# Antibody Fv changes against a Eubacteriales carrier domain-containing protein

Target sequence: MNTFVLDFIEKNNLVKINSIDESLFLKGKIQQSFFMYLIIEIEDKYGISFEDEELVIENFDTIQLIESMVICKLEKS

Starting Fv, numbered sequentially along each chain: VH: EVQLVESGGVLVKPGGSLKLSCAASGFTFSEYWMSWVRQTPEKRLEWVATINKNGKNTYYTDDVKGRFTVSRDNARNNLFLQMSHLRSEDTGIYYCSRGGSFYSLSFWGRGTTLTVSS VL: DIQMTQSPTSLSVSVGETVTITCRISENRVFLFAWYQQKEGKSPQLLVYAVDNLADGVPSRFSGSGSGTQYSLKINSLQSEDFGNYYCQHRYRSLSTFGGGTKVEIK

Modelled complex:
């Protein structure tokens, strides 16, 4: 789980993420246009569906937040 | 060289069924999401369907849900669109397209023409 | 219920002029956004992906921009080979929609 999301982000943005708490989008490390690309890949990979209200950049701005969102959806599915 | 060749487009009466094919070559087919896009006689483009790399997940525009099924054969490098309950509004040129970076449609075939008419 | 309007529907312009085509979307979200060119009798070709990235082989006179509810394609110093139809496309989750198109023709 952690390896897929981390690898996808690092490969597609040519960056190194130094901690699970590091800001991805809000401080400009990664272009915000990548956000929806990430969402589609996550939903497809894990077979989950986020609510439209959850799809705000602030909810996905760190590896830790992304993993928490995915785990929550998997437990409720 | 990358090639996408659509086939199967013909004249069909309303209510009929038809299966379109797209033969892919020049790239590793199973590594790409694939899409069907149609172009109406008025030159409008309409996204029809998308299928993920392994074919497990499929996505459709609302207008075709329940009538069209996209599928793929990764062993033979083929993409398919099974269509049923065809309407005159389904008339157009059907393109198969390879998904590229950020799911953009990076390569398009030449298209195959479907006409739905009495 | 996301609506998208592409404008203008057509342009009559001369070689060397600068052209801007705009797509407006009824909802303020983060979209995947692309632009395509279609010349008469040909299939569409990708010009711009992820709002502002040029596809391979696309001349630098093309550029994309935008965010939220408005996205634009700009053609600086239009060339004779640039006449044709242009389409925007957005994707939000499983939904994808094309704009109505813009015909760019010689004045």
């Amino acid at each position: 789980m952690n390896t897929f999301v981390l690898d996808f982000i690092e490969k597609n943005n040519l960056v190194k993420i130094n901690s699970i708490d590091e800001s991805l989008f809000l401080k400009g490390k990664i272009q915000q246009s990548f956000f929806m690309y990430l969402i589609i890949e996550i939903e497809d990979k894990y077979g989950i569906s986020f609510e439209d209200e959850e799809l705000v950049i602030e909810n996905f701005d760190t590896i830790q937040l992304i993993e928490s969102m995915v785990i929550c959806k998997l437990e409720k599915s | 060289e990358v090639q996408l060749v659509e086939s199967g487009g013909v004249l069909v009466k309303p209510g009929g069924s038809l299966k379109l094919s797209c033969a892919a070559s020049g790239f590793t087919f199973s590594e790409y999401w694939m899409s069907w896009v149609r172009q109406t006689p008025e030159k409008r483009l309409e996204w029809v369907a998308t299928i993920n790399k392994n074919g497990k997940n499929t996505y459709y525009t609302d207008d075709v849900k329940g009538r069209f099924t996209v599928s793929r054969d990764n062993a033979r490098n083929n993409l398919f669109l099974q269509m049923s309950h065809l309407r005159s509004e389904d008339t157009g040129i059907y393109y198969c397209s390879r998904g590229g970076s950020f799911y953009s449609l990076s390569f398009w075939g030449r298209g195959t023409t479907l006409t739905v008419s009495s | 219920d996301i609506q998208m309007t592409q404008s203008p529907t057509s342009l009559s312009v001369s070689v060397g002029e600068t052209v801007t085509i705009t797509c407006r979307i009824s909802e303020n979200r983060v979209f995947l956004f692309a632009w395509y060119q279609q010349k008469e009798g040909k299939s569409p070709q990708l010009l711009v992906y992820a709002v502002d990235n040029l596809a391979d082989g696309v001349p630098s006179r093309f550029s994309g921009s935008g965010s939220g509810t408005q996205y634009s394609l700009k053609i600086n110093s239009l060339q004779s080979e640039d006449f044709g139809n242009y389409y925007c496309q957005h994707r939000y989750r499983s939904l994808s929609t094309f704009g109505g198109g813009t015909k760019v023709e010689i004045k």

All structures and binding effects described here are computational predictions, not measurements.

## VH W to N at position 33 and Y to M at 103; VL L to T at 32

This candidate scores far below the parent sequence, and no reliable pose emerges. In the parent, VH W33 rests against target I40 and D44, and VL L32 against target M36 and Y37. VH Y103 lies along target Y37, I40 and E41, hydrogen-bonding to E41. Shrinking all three plausibly removes too much nonpolar contact.

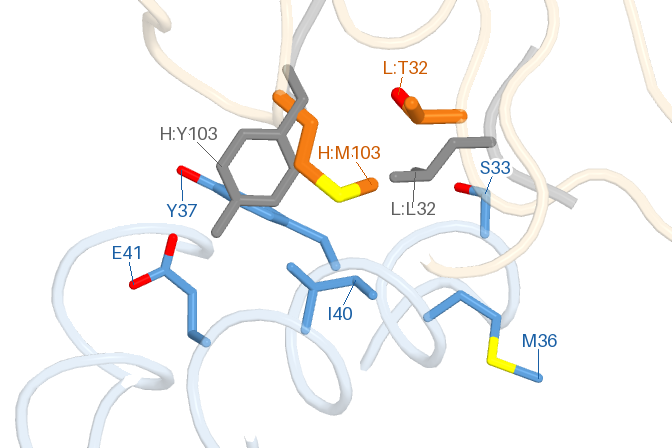
VH Y to M at 103 and VL L to T at 32 near target M36, Y37, I40 and E41, with old side chains gray, new ones orange and target residues blue. The close-ups each come from a single predicted structure, whose polar contacts are dashed; some don't hold up in repeat predictions, and the text doesn't count them.

## VH Y to V at position 103; VL L to E at 32

The predicted effect is strongly negative, again without a trustworthy pose. Valine lacks the reach and hydroxyl of VH Y103, while glutamate brings charge to the nonpolar contact with target M36 and Y37. Either could be responsible.

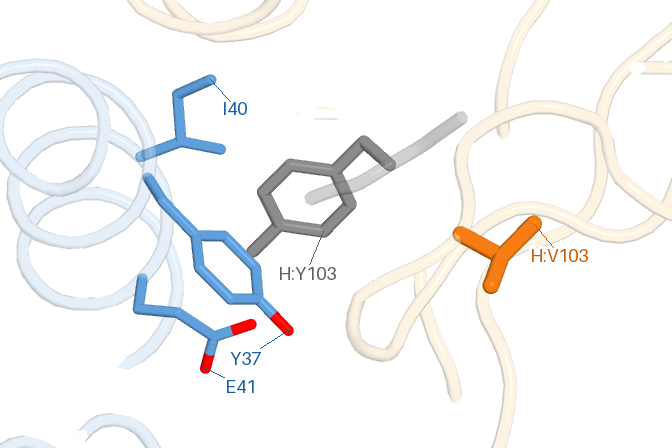
VH Y to V at 103, overlaid on the parent pose beside target Y37, I40 and E41.

## VH W to T at position 33 and F to Y at 102

The pair is predicted to be tolerated, with no gain, so the parent stays. VH T33 gives up the tryptophan's contacts with target I40 and D44, suggesting these are dispensable here. VH Y102 stays against target F34 and Y37, as the phenylalanine did.

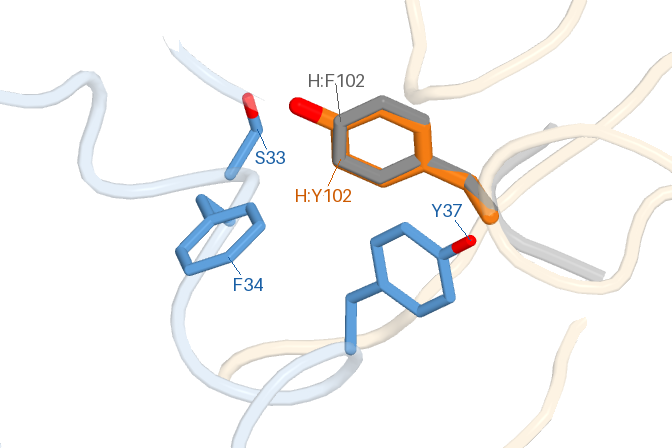
VH F to Y at 102 beside target S33, F34 and Y37.

## VH F to Y at position 102; VL L to K at 32

These changes are predicted to be severely damaging, and the pose becomes uncertain. Because the previous candidate accommodated VH Y102, suspicion falls on VL K32, a charged residue where leucine met target M36 and Y37.

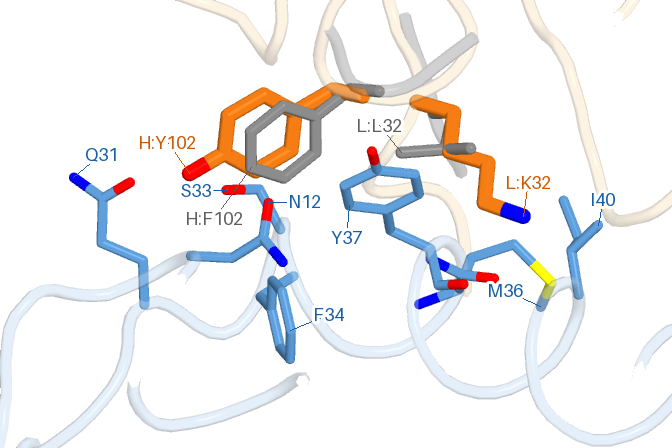
VH F to Y at 102 and VL L to K at 32, overlaid on the parent pose near target F34, M36 and Y37.

## VH N to R at position 52; VL N to L at 53

The candidate ranks worse than the parent. VH R52 replaces the asparagine's hydrogen bond to target D44 with a salt bridge, but hydrogen bonds disappear between VH N57 and the target D44 backbone, and between VL Y92 and target D52. The longer side chain may disturb the fit. Neither residue at VL 53 makes lasting contact.

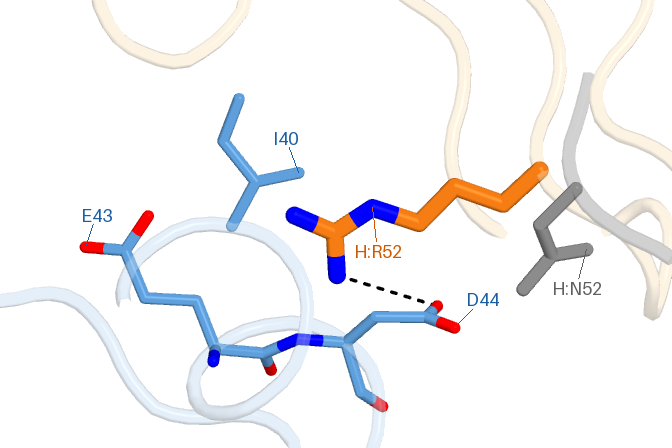
VH N to R at 52 beside target I40, E43 and D44.

## VH Y to E at position 59; VL V to T at 30

This combination is predicted to impair binding. VH E59 loses the tyrosine's hydrogen bond to target D44 and may be repelled by that acid. VL T30 still meets target F35, though it is more polar than valine. VH W33 also loses target I40, and VL Y92 its hydrogen bond to target D52.

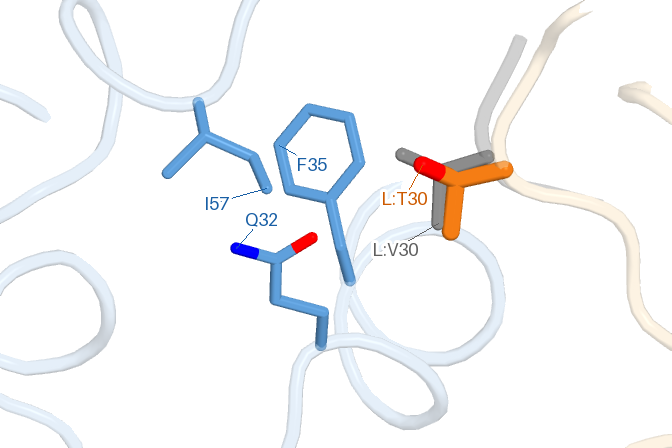
VL V to T at 30 beside target Q32, F35 and I57.

## VH Y to F at position 59, F to W at 102 and Y to P at 103

The predicted effect is negative. VH W102 keeps target F34 and Y37 and also reaches N12 and S33, but VH F59 and P103, both lacking a hydroxyl, disengage. New hydrogen bonds, from VH W33 to target E41 and VL N53 to target Q31, apparently fail to compensate.

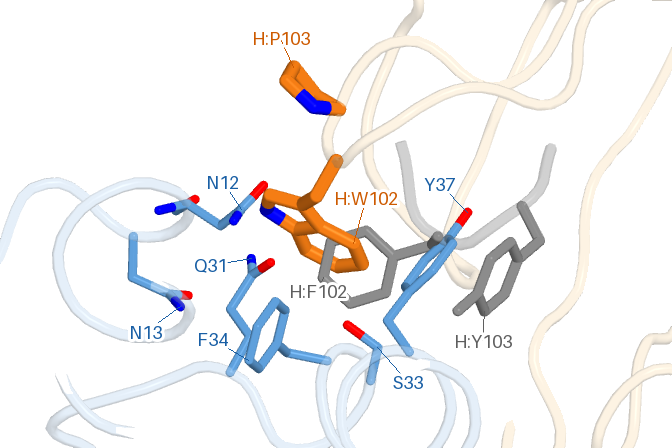
VH F to W at 102 and Y to P at 103 near target N12, S33, F34 and Y37, with the parent overlaid on the new pose.

## VH F to Y at position 102; VL R to K at 93

This candidate scores above the parent sequence and replaces it. VH Y102 retains target F34 and Y37. Like the arginine, VL K93 forms a salt bridge with target E43, hydrogen-bonds to S49 and the F50 backbone, and touches L55. It relinquishes target M36 and D52, while VL Y92 settles against D52. The slimmer cation may fit better, although neither change is tested alone.

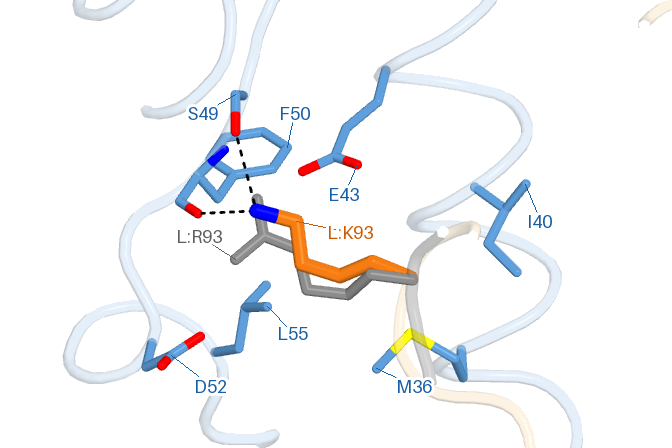
VL R to K at 93 among target E43, S49, F50, D52 and L55.

## VH S to D at position 106; VL R to E at 91

The pair is predicted to be advantageous, and both changes are carried forward. VL 91 lies against target I40 before and after, VH 106 has no stable target contact either way, and VL Y92 no longer packs against target D52. The contacts do not explain the gain.

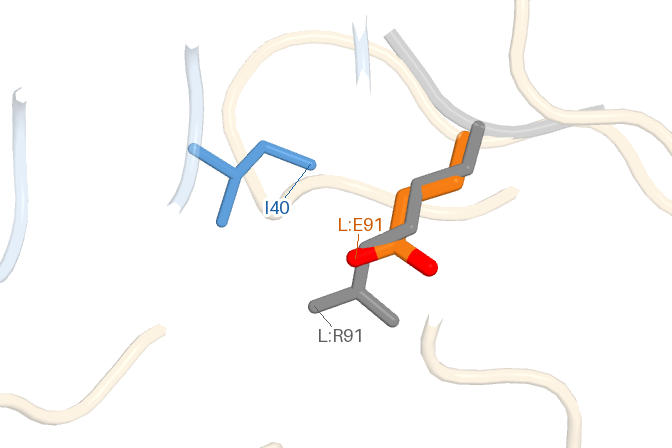
VL R to E at 91 beside target I40.

## VH Y to N at position 103; VL F to Y at 31 and E to D at 91

The candidate ranks level with the parent, which is retained. VH N103 keeps target Y37 but loses I40 and E41. The shorter VL D91 only grazes target M36 and I40, and VL 31 remains marginal at M36. A regained hydrogen bond from VH Y59 to target D44 may offset the losses.

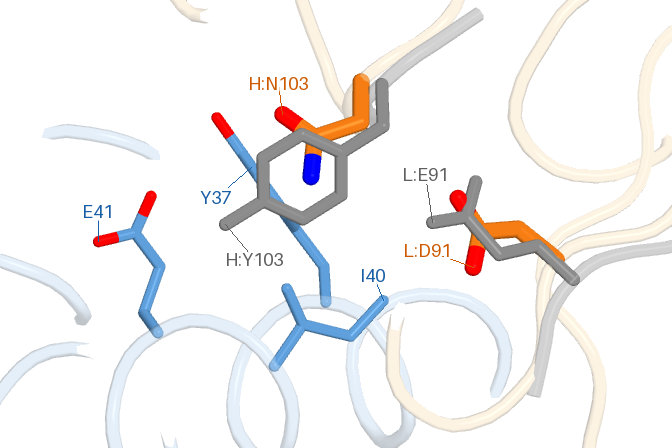
VH Y to N at 103 and VL E to D at 91 near target Y37, I40 and E41.

## VH S to E at position 101; VL R to K at 29 and S to G at 94

These changes are predicted to be tolerated but bring no advantage, and are not kept. VL K29 preserves the arginine's salt bridge to target D52, without its packing. VH E101 now brushes target Y37 and VL 94 still skims target I40, so both appear peripheral.

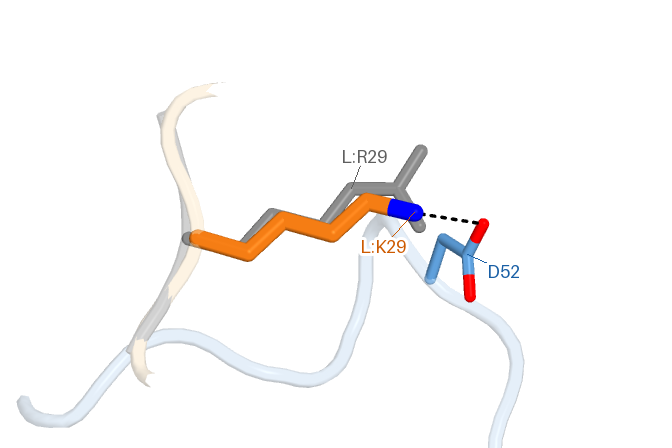
VL R to K at 29 beside target D52.

## VH Y to N at position 102 and Y to K at 103

The candidate ranks far worse, with no dependable pose. Both rings flanking target Y37 give way to polar side chains, which probably cover the nonpolar surface of target F34, Y37 and I40 poorly.

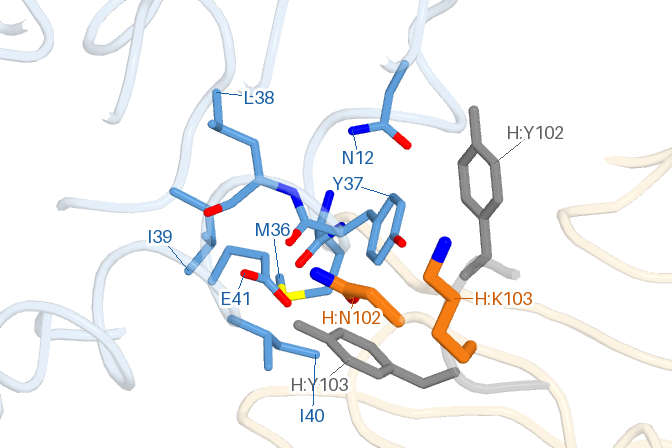
VH Y to N at 102 and Y to K at 103, overlaid on the parent pose near target Y37, I40 and E41.

## VH Y to K at position 102; VL F to W at 31

The pair is predicted to impair binding severely, leaving the pose unresolved. Lysine puts a charge where a ring met target F34 and Y37, a likely cause. Added bulk at VL 31, previously at the edge of target M36, could also contribute.

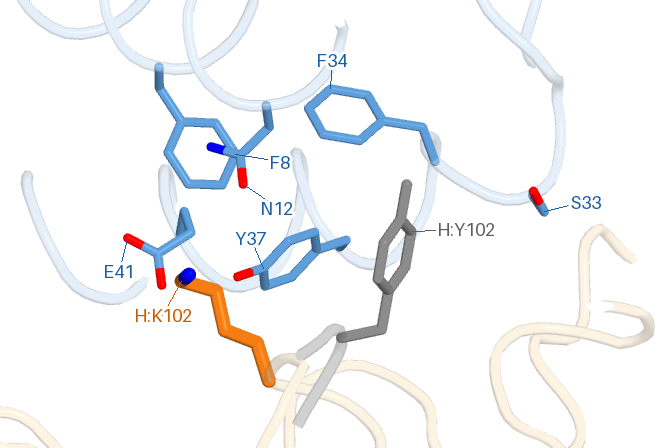
VH Y to K at 102, overlaid on the parent pose near target F34 and Y37.

## VH K to R at position 53; VL R to K at 29 and V to I at 30

The predicted effect is positive, and this becomes the parent sequence. VH R53 forms a salt bridge with target E41, which the lysine did not engage. VL I30 offers more nonpolar bulk than valine to the same target F35 and I57. VL K29 stays paired with target D52, where VL Y92 regains its packing. The new bridge and fuller packing may both help.

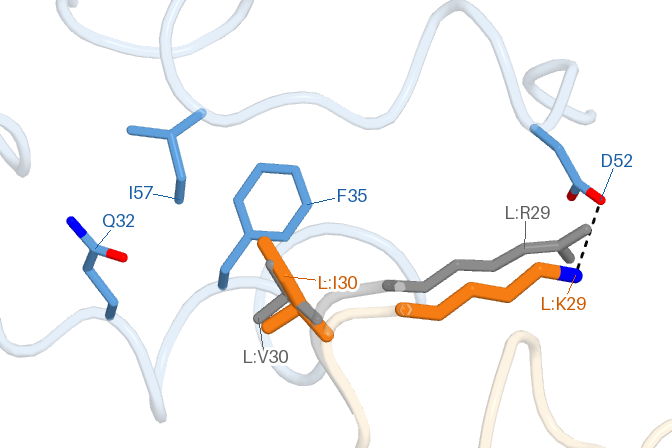
VL V to I at 30 and R to K at 29 near target F35, D52 and I57.

## VH Y to M at position 102; VL E to A at 91

This candidate scores below the parent and is dropped. VH M102 still meets target F34 and Y37, but without a flat aromatic face. VL A91, apparently too short for target I40, only brushes M36. Either loss could matter.

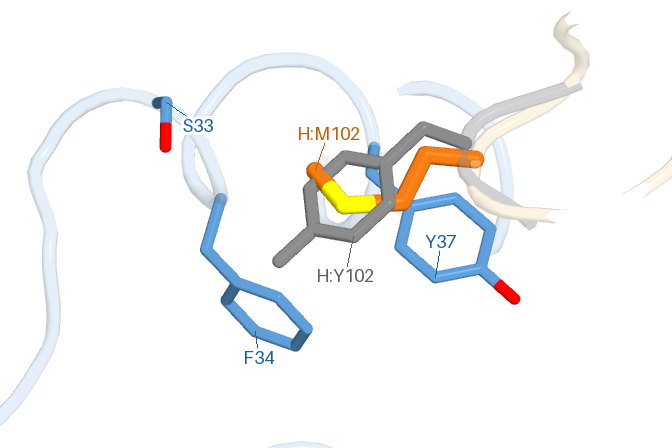
VH Y to M at 102 beside target S33, F34 and Y37.

## What the predictions favor for this target

The best design carries VH R53, Y102 and D106 with VL K29, I30, E91 and K93. It ranks far better than the start, with a confidently modelled interface.

Final sequence: VH: EVQLVESGGVLVKPGGSLKLSCAASGFTFSEYWMSWVRQTPEKRLEWVATINRNGKNTYYTDDVKGRFTVSRDNARNNLFLQMSHLRSEDTGIYYCSRGGSYYSLDFWGRGTTLTVSS VL: DIQMTQSPTSLSVSVGETVTITCRISENKIFLFAWYQQKEGKSPQLLVYAVDNLADGVPSRFSGSGSGTQYSLKINSLQSEDFGNYYCQHEYKSLSTFGGGTKVEIK

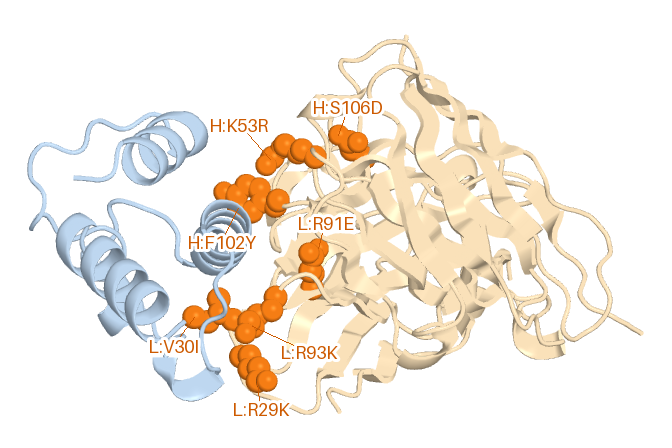
The final complex, with the target pale blue, the Fv pale orange and changed side chains as orange spheres.

The predictions favor nonpolar cover for the target's helical stretch from F34 to I40: an aromatic ring at VH 102, leucine at VL 32, isoleucine at VL 30 and a side chain at VL 91 long enough to reach I40. Tyrosine suits VH 103, although asparagine is tolerated in one combination.

Around this patch, target acids pair with binder cations: E41 with VH R53, E43 with VL K93 and D52 with VL K29. Target D44 appears better served by neutral hydrogen-bond donors, VH N52 and N57, and VL Y92 both covers target M36 and L55 and hydrogen-bonds to D52.

Although the evidence comes from combined changes, the predictions argue against polar or charged residues at VL 32, nonaromatic residues at VH 102, arginine at VH 52 and glutamate at VH 59.